The binder covers a patch of helix, strand and loop on a PTS EIIB type-1 domain-containing protein from Actinomycetes. The strands of this target offer mostly hydrophobic side chains, the helices carry several glutamates, and glycines leave the loop backbone accessible.

The target sequence is: MSQAETILNALGGWDNITDLQHCITRIRVDFKDDSKIDEAALREAGAFGVVVVGSHAQIVMGPQAEEIAEEISSLK

The binder is a nanobody (VHH), which starts as: EVQLVESGGGVVQPGGSLRLSCAASGFTVRGTNMYWYRQAAGIERELIASIVGKNITKYVDSVKGRFTISRDNSENTMYLQMNSLRAEDTGLYYCTAFLLLGPDPNSFDLAFYWGQGTLVTVSS

In silico complex, binder last:
Amino acid sequence: MSQAETILNALGGWDNITDLQHCITRIRVDFKDDSKIDEAALREAGAFGVVVVGSHAQIVMGPQAEEIAEEISSLK
Amino acid sequence: EVQLVESGGGVVQPGGSLRLSCAASGFTVRGTNMYWYRQAAGIERELIASIVGKNITKYVDSVKGRFTISRDNSENTMYLQMNSLRAEDTGLYYCTAFLLLGPDPNSFDLAFYWGQGTLVTVSS
């Protein structure tokens, strides 16, 4: 399973994601159900940290954030 | 206190192999997100390989199948095994480590540490 697939699953899949964007070091996700966010799985997949506020998460991924976000988007 | 020292660069013929080393001090390589970049003359540095999290590796297409990133936790060293080298692989190779400063990811305070680089020349 690719890094992108692992991260997507840890976010609850595209059924749970309402928006996905990125900046230089982060993936930004809006989602429906925070109970489907698996922070431990995100860290094992290379996330430095995960910040969840309400229905929004920022996943600090470092320099590959854009590449990973594009790969996740291609799995839609 | 954090230092990264690359070694193993040199001159090699096309089709040859080199193994680059990145000796780390000031942190442990186990579990640290670490990267190899290269820079050819006149071009911006290019991320070519990564090892992140629980040993998840990624490569750019131009090196996939030829280069292997790894680390040896007992030697606190990351490696890049480069096989089937081509003229276009010539460049200065840097290792990097990406550390989150402090315990709070909300700070987004990332420290990006670079080595000085090791030169790889592929020529006949």

Residues are numbered sequentially along each chain, not by an antibody scheme. All structures and effects described here come from computation, and none from experiment. Each step is compared with the parent, the best design so far.

The first step makes the change F108Y in the binder's CDR3. The starting design has no reliable pose, so the phenylalanine's contacts are unknown. The change is predicted to be beneficial and is kept. Y108 lies against target R26, where a ring with a polar hydroxyl plausibly suits the arginine.

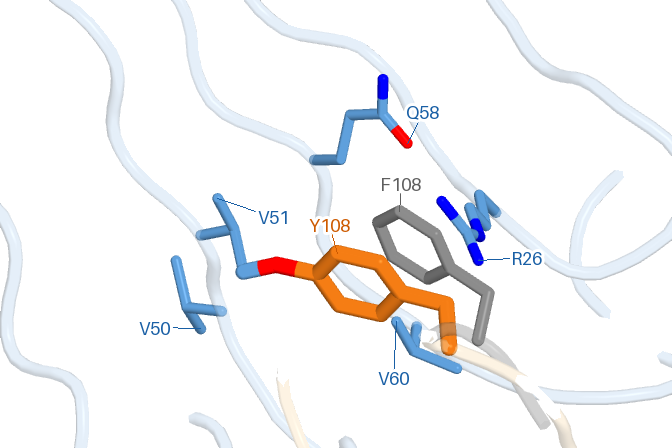
F108Y is shown near target R26, V51 and V60, with the old side chain gray, the new one orange and target residues blue. These views use one predicted model apiece and draw its polar contacts as dashes; only those that persist from model to model count as bonds in the text.

Step 2 pairs S50Q in CDR2 with Y108M. In the parent, S50 hydrogen-bonds to target Q64, and Y108 rests on target R26. The pair is predicted to be strongly deleterious and is dropped. No dependable pose results. Glutamine may be too long for serine's place, or methionine a poor substitute for the ring, but the effects cannot be separated.

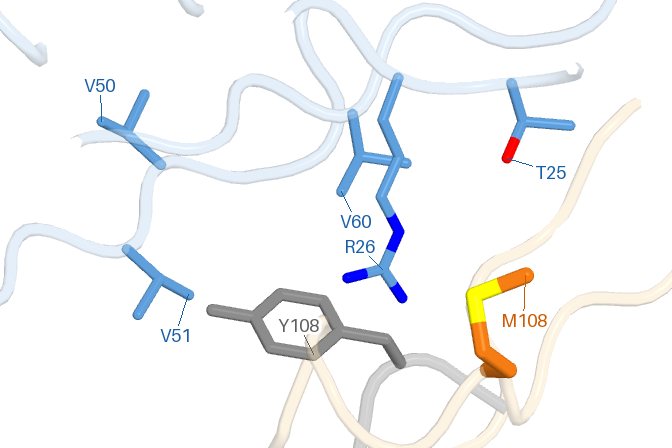
Y108M is shown with target T25, R26, V50, V51 and V60.

Step 3, L110A, shortens a CDR3 leucine that touches target F48 and V60. It is predicted to be deleterious, and the parent stands. The binder can no longer be placed with confidence, suggesting that this version of the loop relies on leucine's hydrophobic bulk.

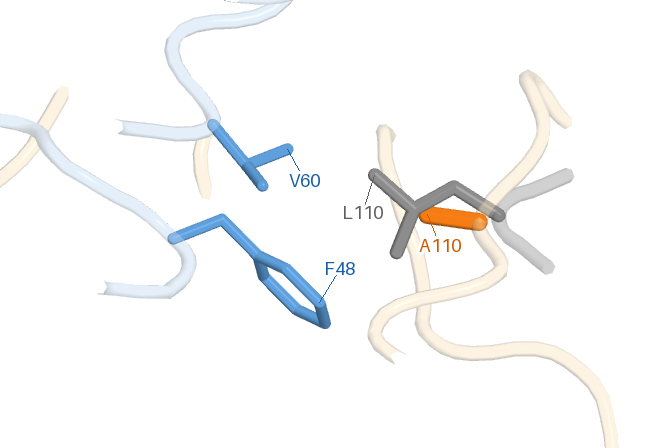
L110A is shown beside target F48 and V60.

Step 4 combines L110A with L100R, also in CDR3. Both leucines contact target F48, and L110 also reaches V60. The combination is predicted to be roughly neutral and is not adopted. R100 and A110 both touch F48, while binder F98 gains contact with target V60 and Y108 with target G49. Arginine apparently offsets the cost of the alanine, perhaps by letting the loop settle differently.

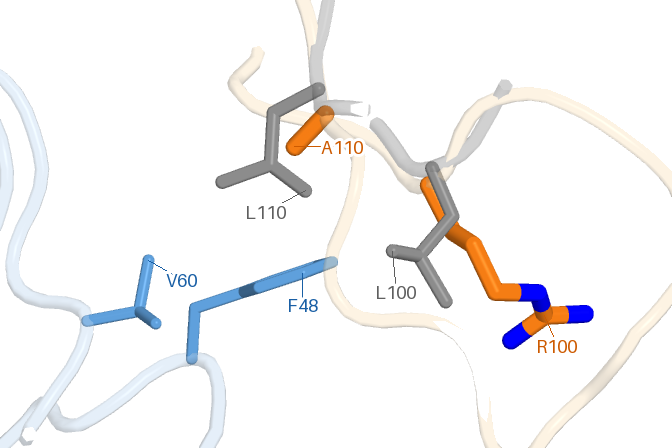
L110A and L100R appear with target F48 and V60.

In step 5, Y35L replaces a CDR1 tyrosine lying against target P63, and I56Y replaces a CDR2 isoleucine touching target Q3 and A45. Together they are predicted to be strongly deleterious, so neither is kept. The pose is uncertain. Aromatic rings stack well on proline, so losing Y35 is a plausible cause, though this step alone cannot show it.

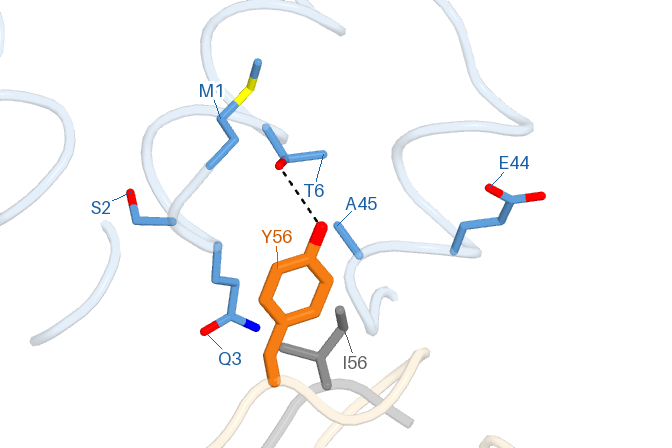
I56Y is drawn with target S2, Q3, T6 and A45.

Step 6 is K58N, at a CDR2 lysine that forms a salt bridge with target E71. This is predicted to be strongly deleterious, and lysine stays. The variant finds no convincing pose, probably because a short, uncharged amide cannot replace the ion pair.

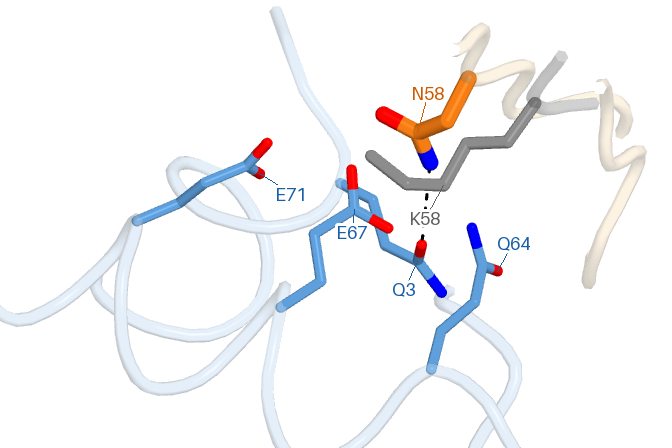
K58N is shown with target Q3, Q64, E67 and E71.

Step 7 tries I56Y alone, at the contact with target Q3 and A45. The predicted effect is about neutral, leaving the parent in place. Tyrosine keeps those partners, touches target S2 and hydrogen-bonds to target T6. Meanwhile, packing is lost between binder K54 and target E44 and between binder L100 and target F48, so gains and losses may cancel. This points to Y35L as the likelier problem in step 5.

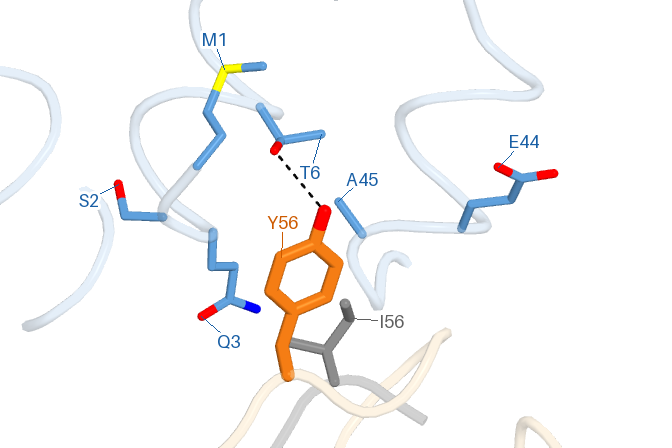
I56Y appears among target S2, Q3, T6, E44 and A45.

Step 8, N106F, alters a CDR3 asparagine that only grazes target V51. It is predicted to be deleterious and is set aside. Without a trustworthy pose, the contacts offer no explanation. A hydrophobic neighbour evidently does not guarantee that a large ring will help.

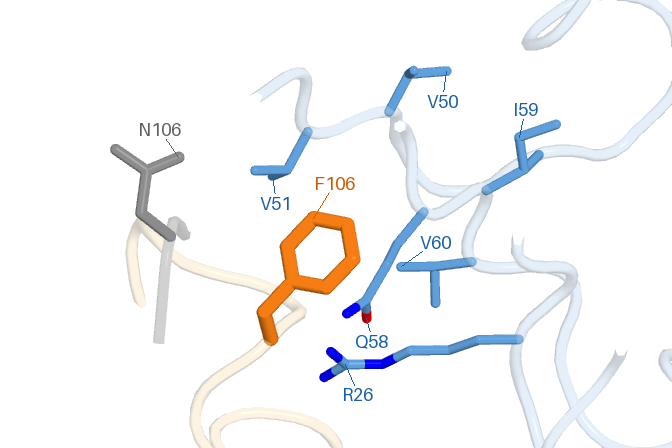
N106F is laid onto the parent's pose, near target R26, V50, V51 and V60.

Step 9 makes Y108R, replacing the ring that leans on target R26. The prediction is deleterious, so tyrosine remains. The binder's placement becomes doubtful, possibly because the new positive charge repels R26.

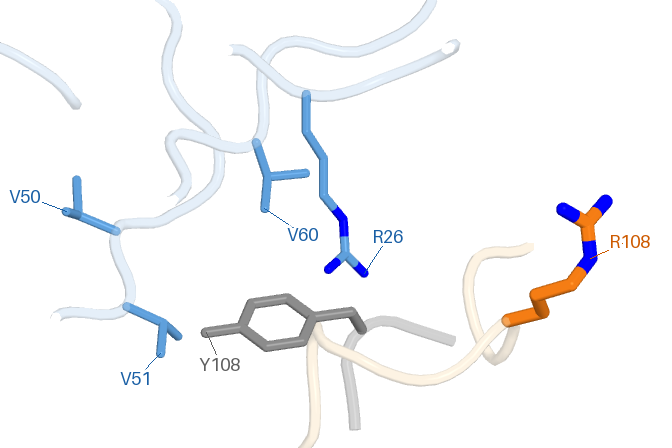
Y108R is overlaid on the parent's pose, with target R26, V50, V51 and V60.

Step 10 joins V52L in CDR2 with L110I. V52 sits against target G46, and L110 against target F48 and V60. These changes are predicted to be strongly deleterious and are discarded. No reliable pose emerges. Both preserve hydrophobicity, so shape is the likely issue: leucine may crowd the glycine, or isoleucine's branching may disturb CDR3.

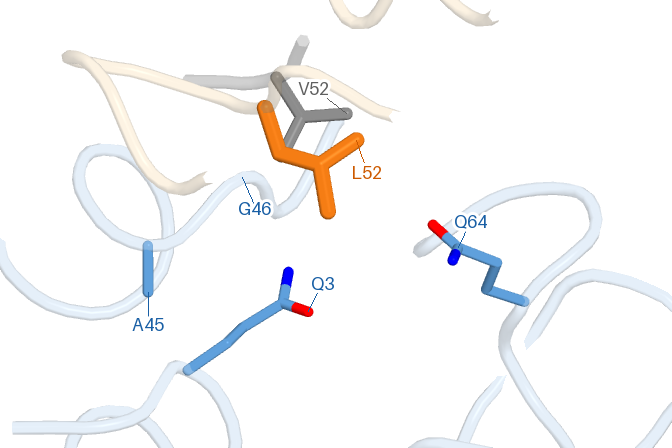
V52L is shown near target Q3, A45, G46 and Q64.

Step 11, K58S, returns to the lysine paired with target E71. Serine is predicted to be strongly deleterious and is not kept. Again the pose is unresolved. Small polar side chains seem unable to stand in for lysine's charge and reach.

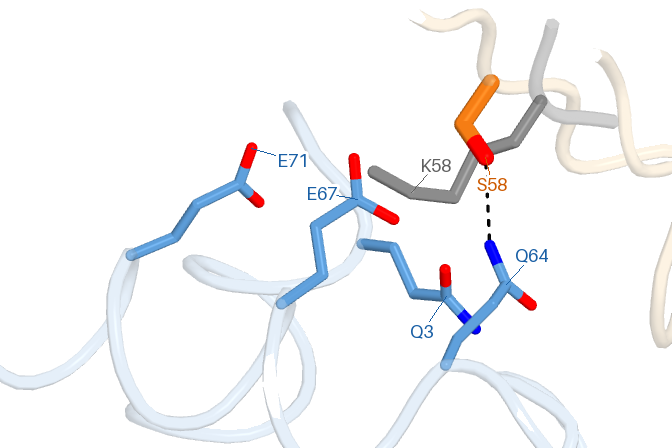
K58S is drawn with target Q3, Q64, E67 and E71.

Step 12 combines L100R and F112L in CDR3, where L100 touches target F48 and F112 touches target P63. The pair is predicted to be beneficial and gives the new parent. Each new side chain keeps the old partner, while binder K58 gains a hydrogen bond to target Q3 and binder F98 reaches target V60. The interface may seat more snugly, but neither change can take the credit alone.

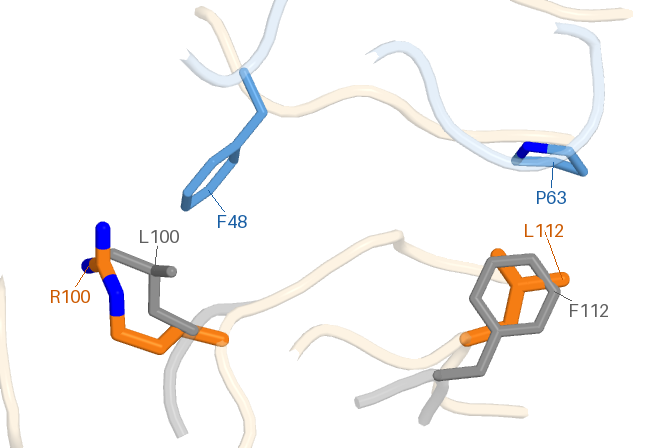
L100R and F112L are shown with target F48 and P63.

Step 13 couples N33H in CDR1 with K58N. N33 hydrogen-bonds to the backbone of target G46, and K58 now bonds to target Q3 and forms salt bridges with E67 and E71. The result is predicted to be strongly deleterious, and the parent holds. The variant lacks a credible pose. Losing lysine could suffice to explain this, so histidine's effect is unknown.

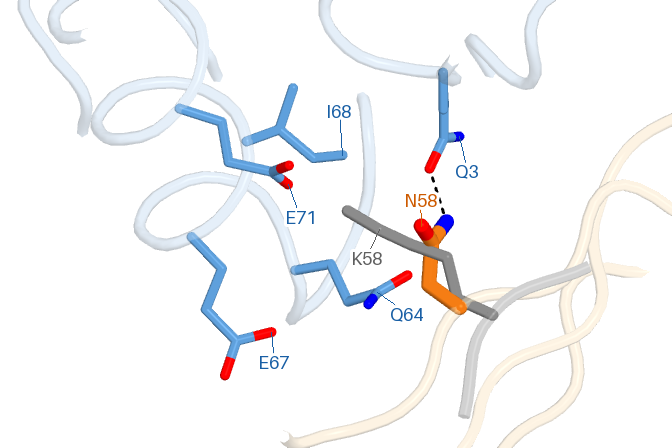
K58N appears beside target Q3, E67, I68 and E71.

Step 14 is K54Y, at a CDR2 residue that both packs against target E44 and shares a backbone-to-backbone hydrogen bond with it. The change is predicted to be deleterious and is dropped. The backbone bond survives, but the packing goes. A flexible, positive lysine probably suits this glutamate better than a stiff ring does.

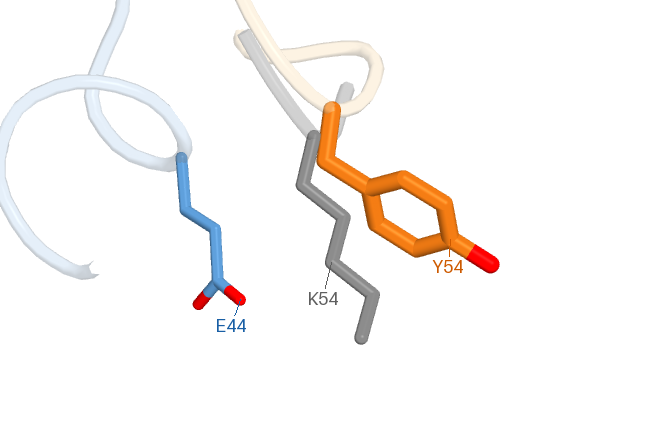
K54Y is shown next to target E44.

Step 15, R100P, replaces the arginine resting on target F48. Proline is predicted to be beneficial and is carried forward. It still contacts F48, and binder Y108 gains a hydrogen bond to target R43. Since leucine, arginine and proline all touch F48, the advantage may lie in how proline restrains the loop.

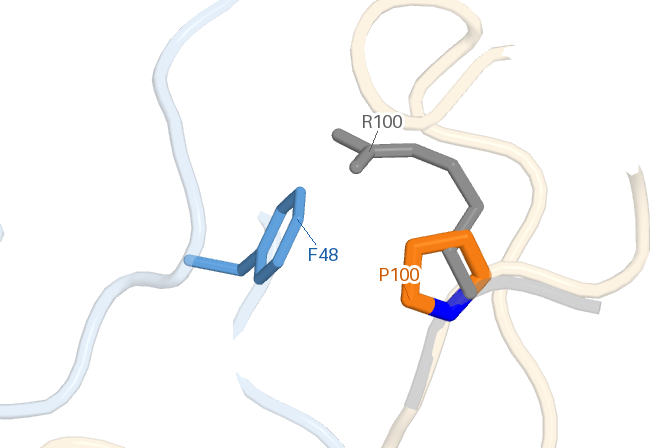
R100P is shown against target F48.

Step 16 makes N33I together with P105Y in CDR3. N33 hydrogen-bonds to the target backbone at G46 and M61, while P105 just brushes target F48. The pair is predicted to be strongly deleterious and is rejected. Its pose cannot be trusted. Isoleucine's side chain cannot form hydrogen bonds, and removing proline may loosen CDR3, so either could be responsible.

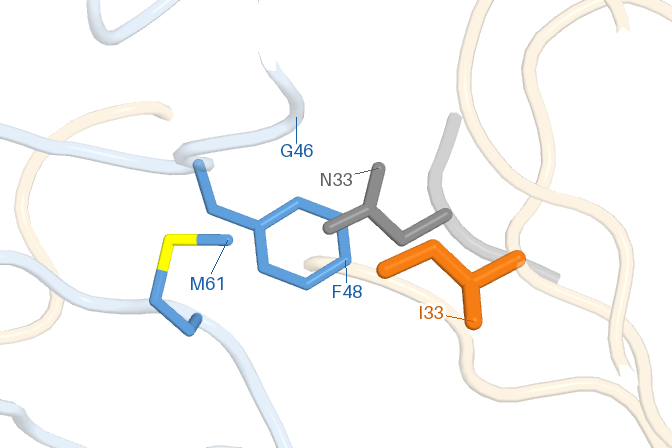
N33I is drawn with target G46, F48 and M61.

Step 17 applies L110A to the current parent, in which the leucine touches only target F48. Here it is predicted to be beneficial and is kept. Alanine retains that contact, and binder F98 now meets F48 too. The gain comes despite the loss of N33's bond and F98's packing to target M61, and of a backbone hydrogen bond between Y108 and target R26. With P100 and L112 present, a small residue may leave F98 room to settle. The contrast with step 3 shows how much a change depends on its neighbours.

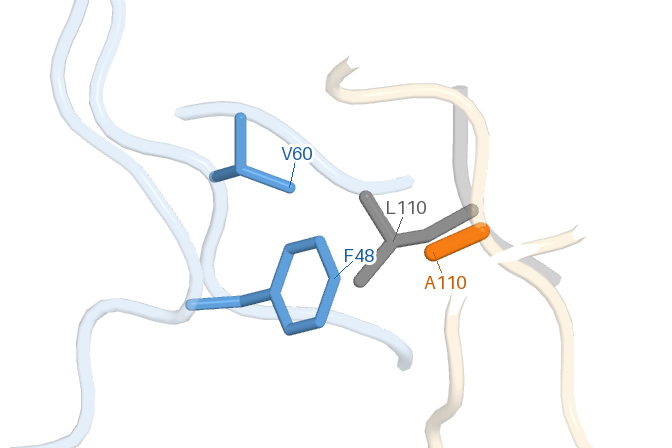
L110A appears with target F48 and V60.

Step 18 tries K58N in this new setting, where lysine still engages target Q3, E67 and E71. It is predicted to be strongly deleterious, and the parent is retained. Asparagine keeps the hydrogen bond to Q3 but loses the salt bridges, and binder framework residue L47 shifts from target P63 to Q64. This is the clearest sign that charge pairing is lysine's main contribution.

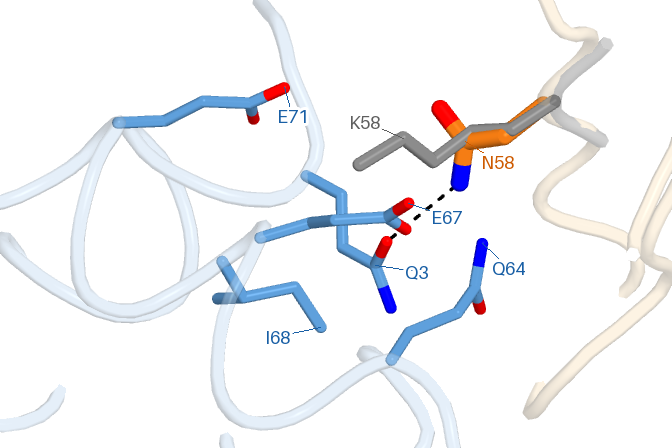
K58N is shown among target Q3, Q64, E67 and E71.

The best design comes from step 17. It carries L100P, F108Y, L110A and F112L, and is predicted to be far better than the start.

Its sequence is: EVQLVESGGGVVQPGGSLRLSCAASGFTVRGTNMYWYRQAAGIERELIASIVGKNITKYVDSVKGRFTISRDNSENTMYLQMNSLRAEDTGLYYCTAFLPLGPDPNSYDAALYWGQGTLVTVSS

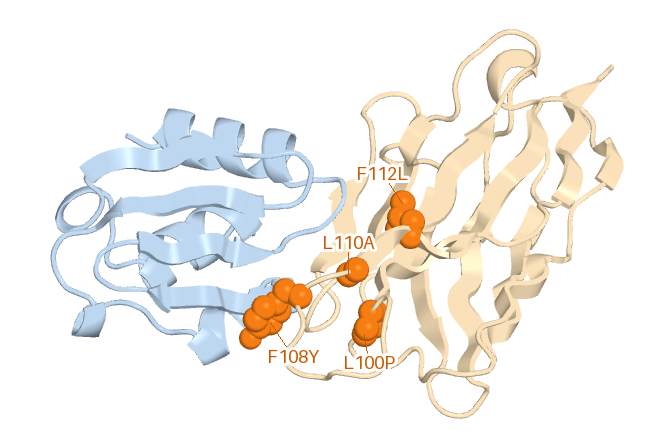
The final complex is shown with the target pale blue, the binder pale orange and side chains that differ from the start as orange spheres.

Against this target, the predictions favor a CDR3 that fits closely around target F48, with aromatic F98 and Y108 alongside compact P100 and A110. Tyrosine is the best residue tried at 108, where it finally covers target F48, G49 and V51, while alanine at 110 helps only in the altered loop. Binder Y35, L47 and L112 supply hydrophobic surface for target P63, and V52 fits against target G46. Position 56 accepts isoleucine or tyrosine.

Among polar contacts, the strongest predicted preference is for lysine at binder position 58, facing target E67 and E71. Lysine is also favored at 54, beside target E44. Binder N33 and S50 provide hydrogen bonds to target G46 and Q64 that seem worth preserving, although neither is changed alone. The predictions argue against short uncharged residues at 58, arginine at 108, and aromatic rings at 54 or 106.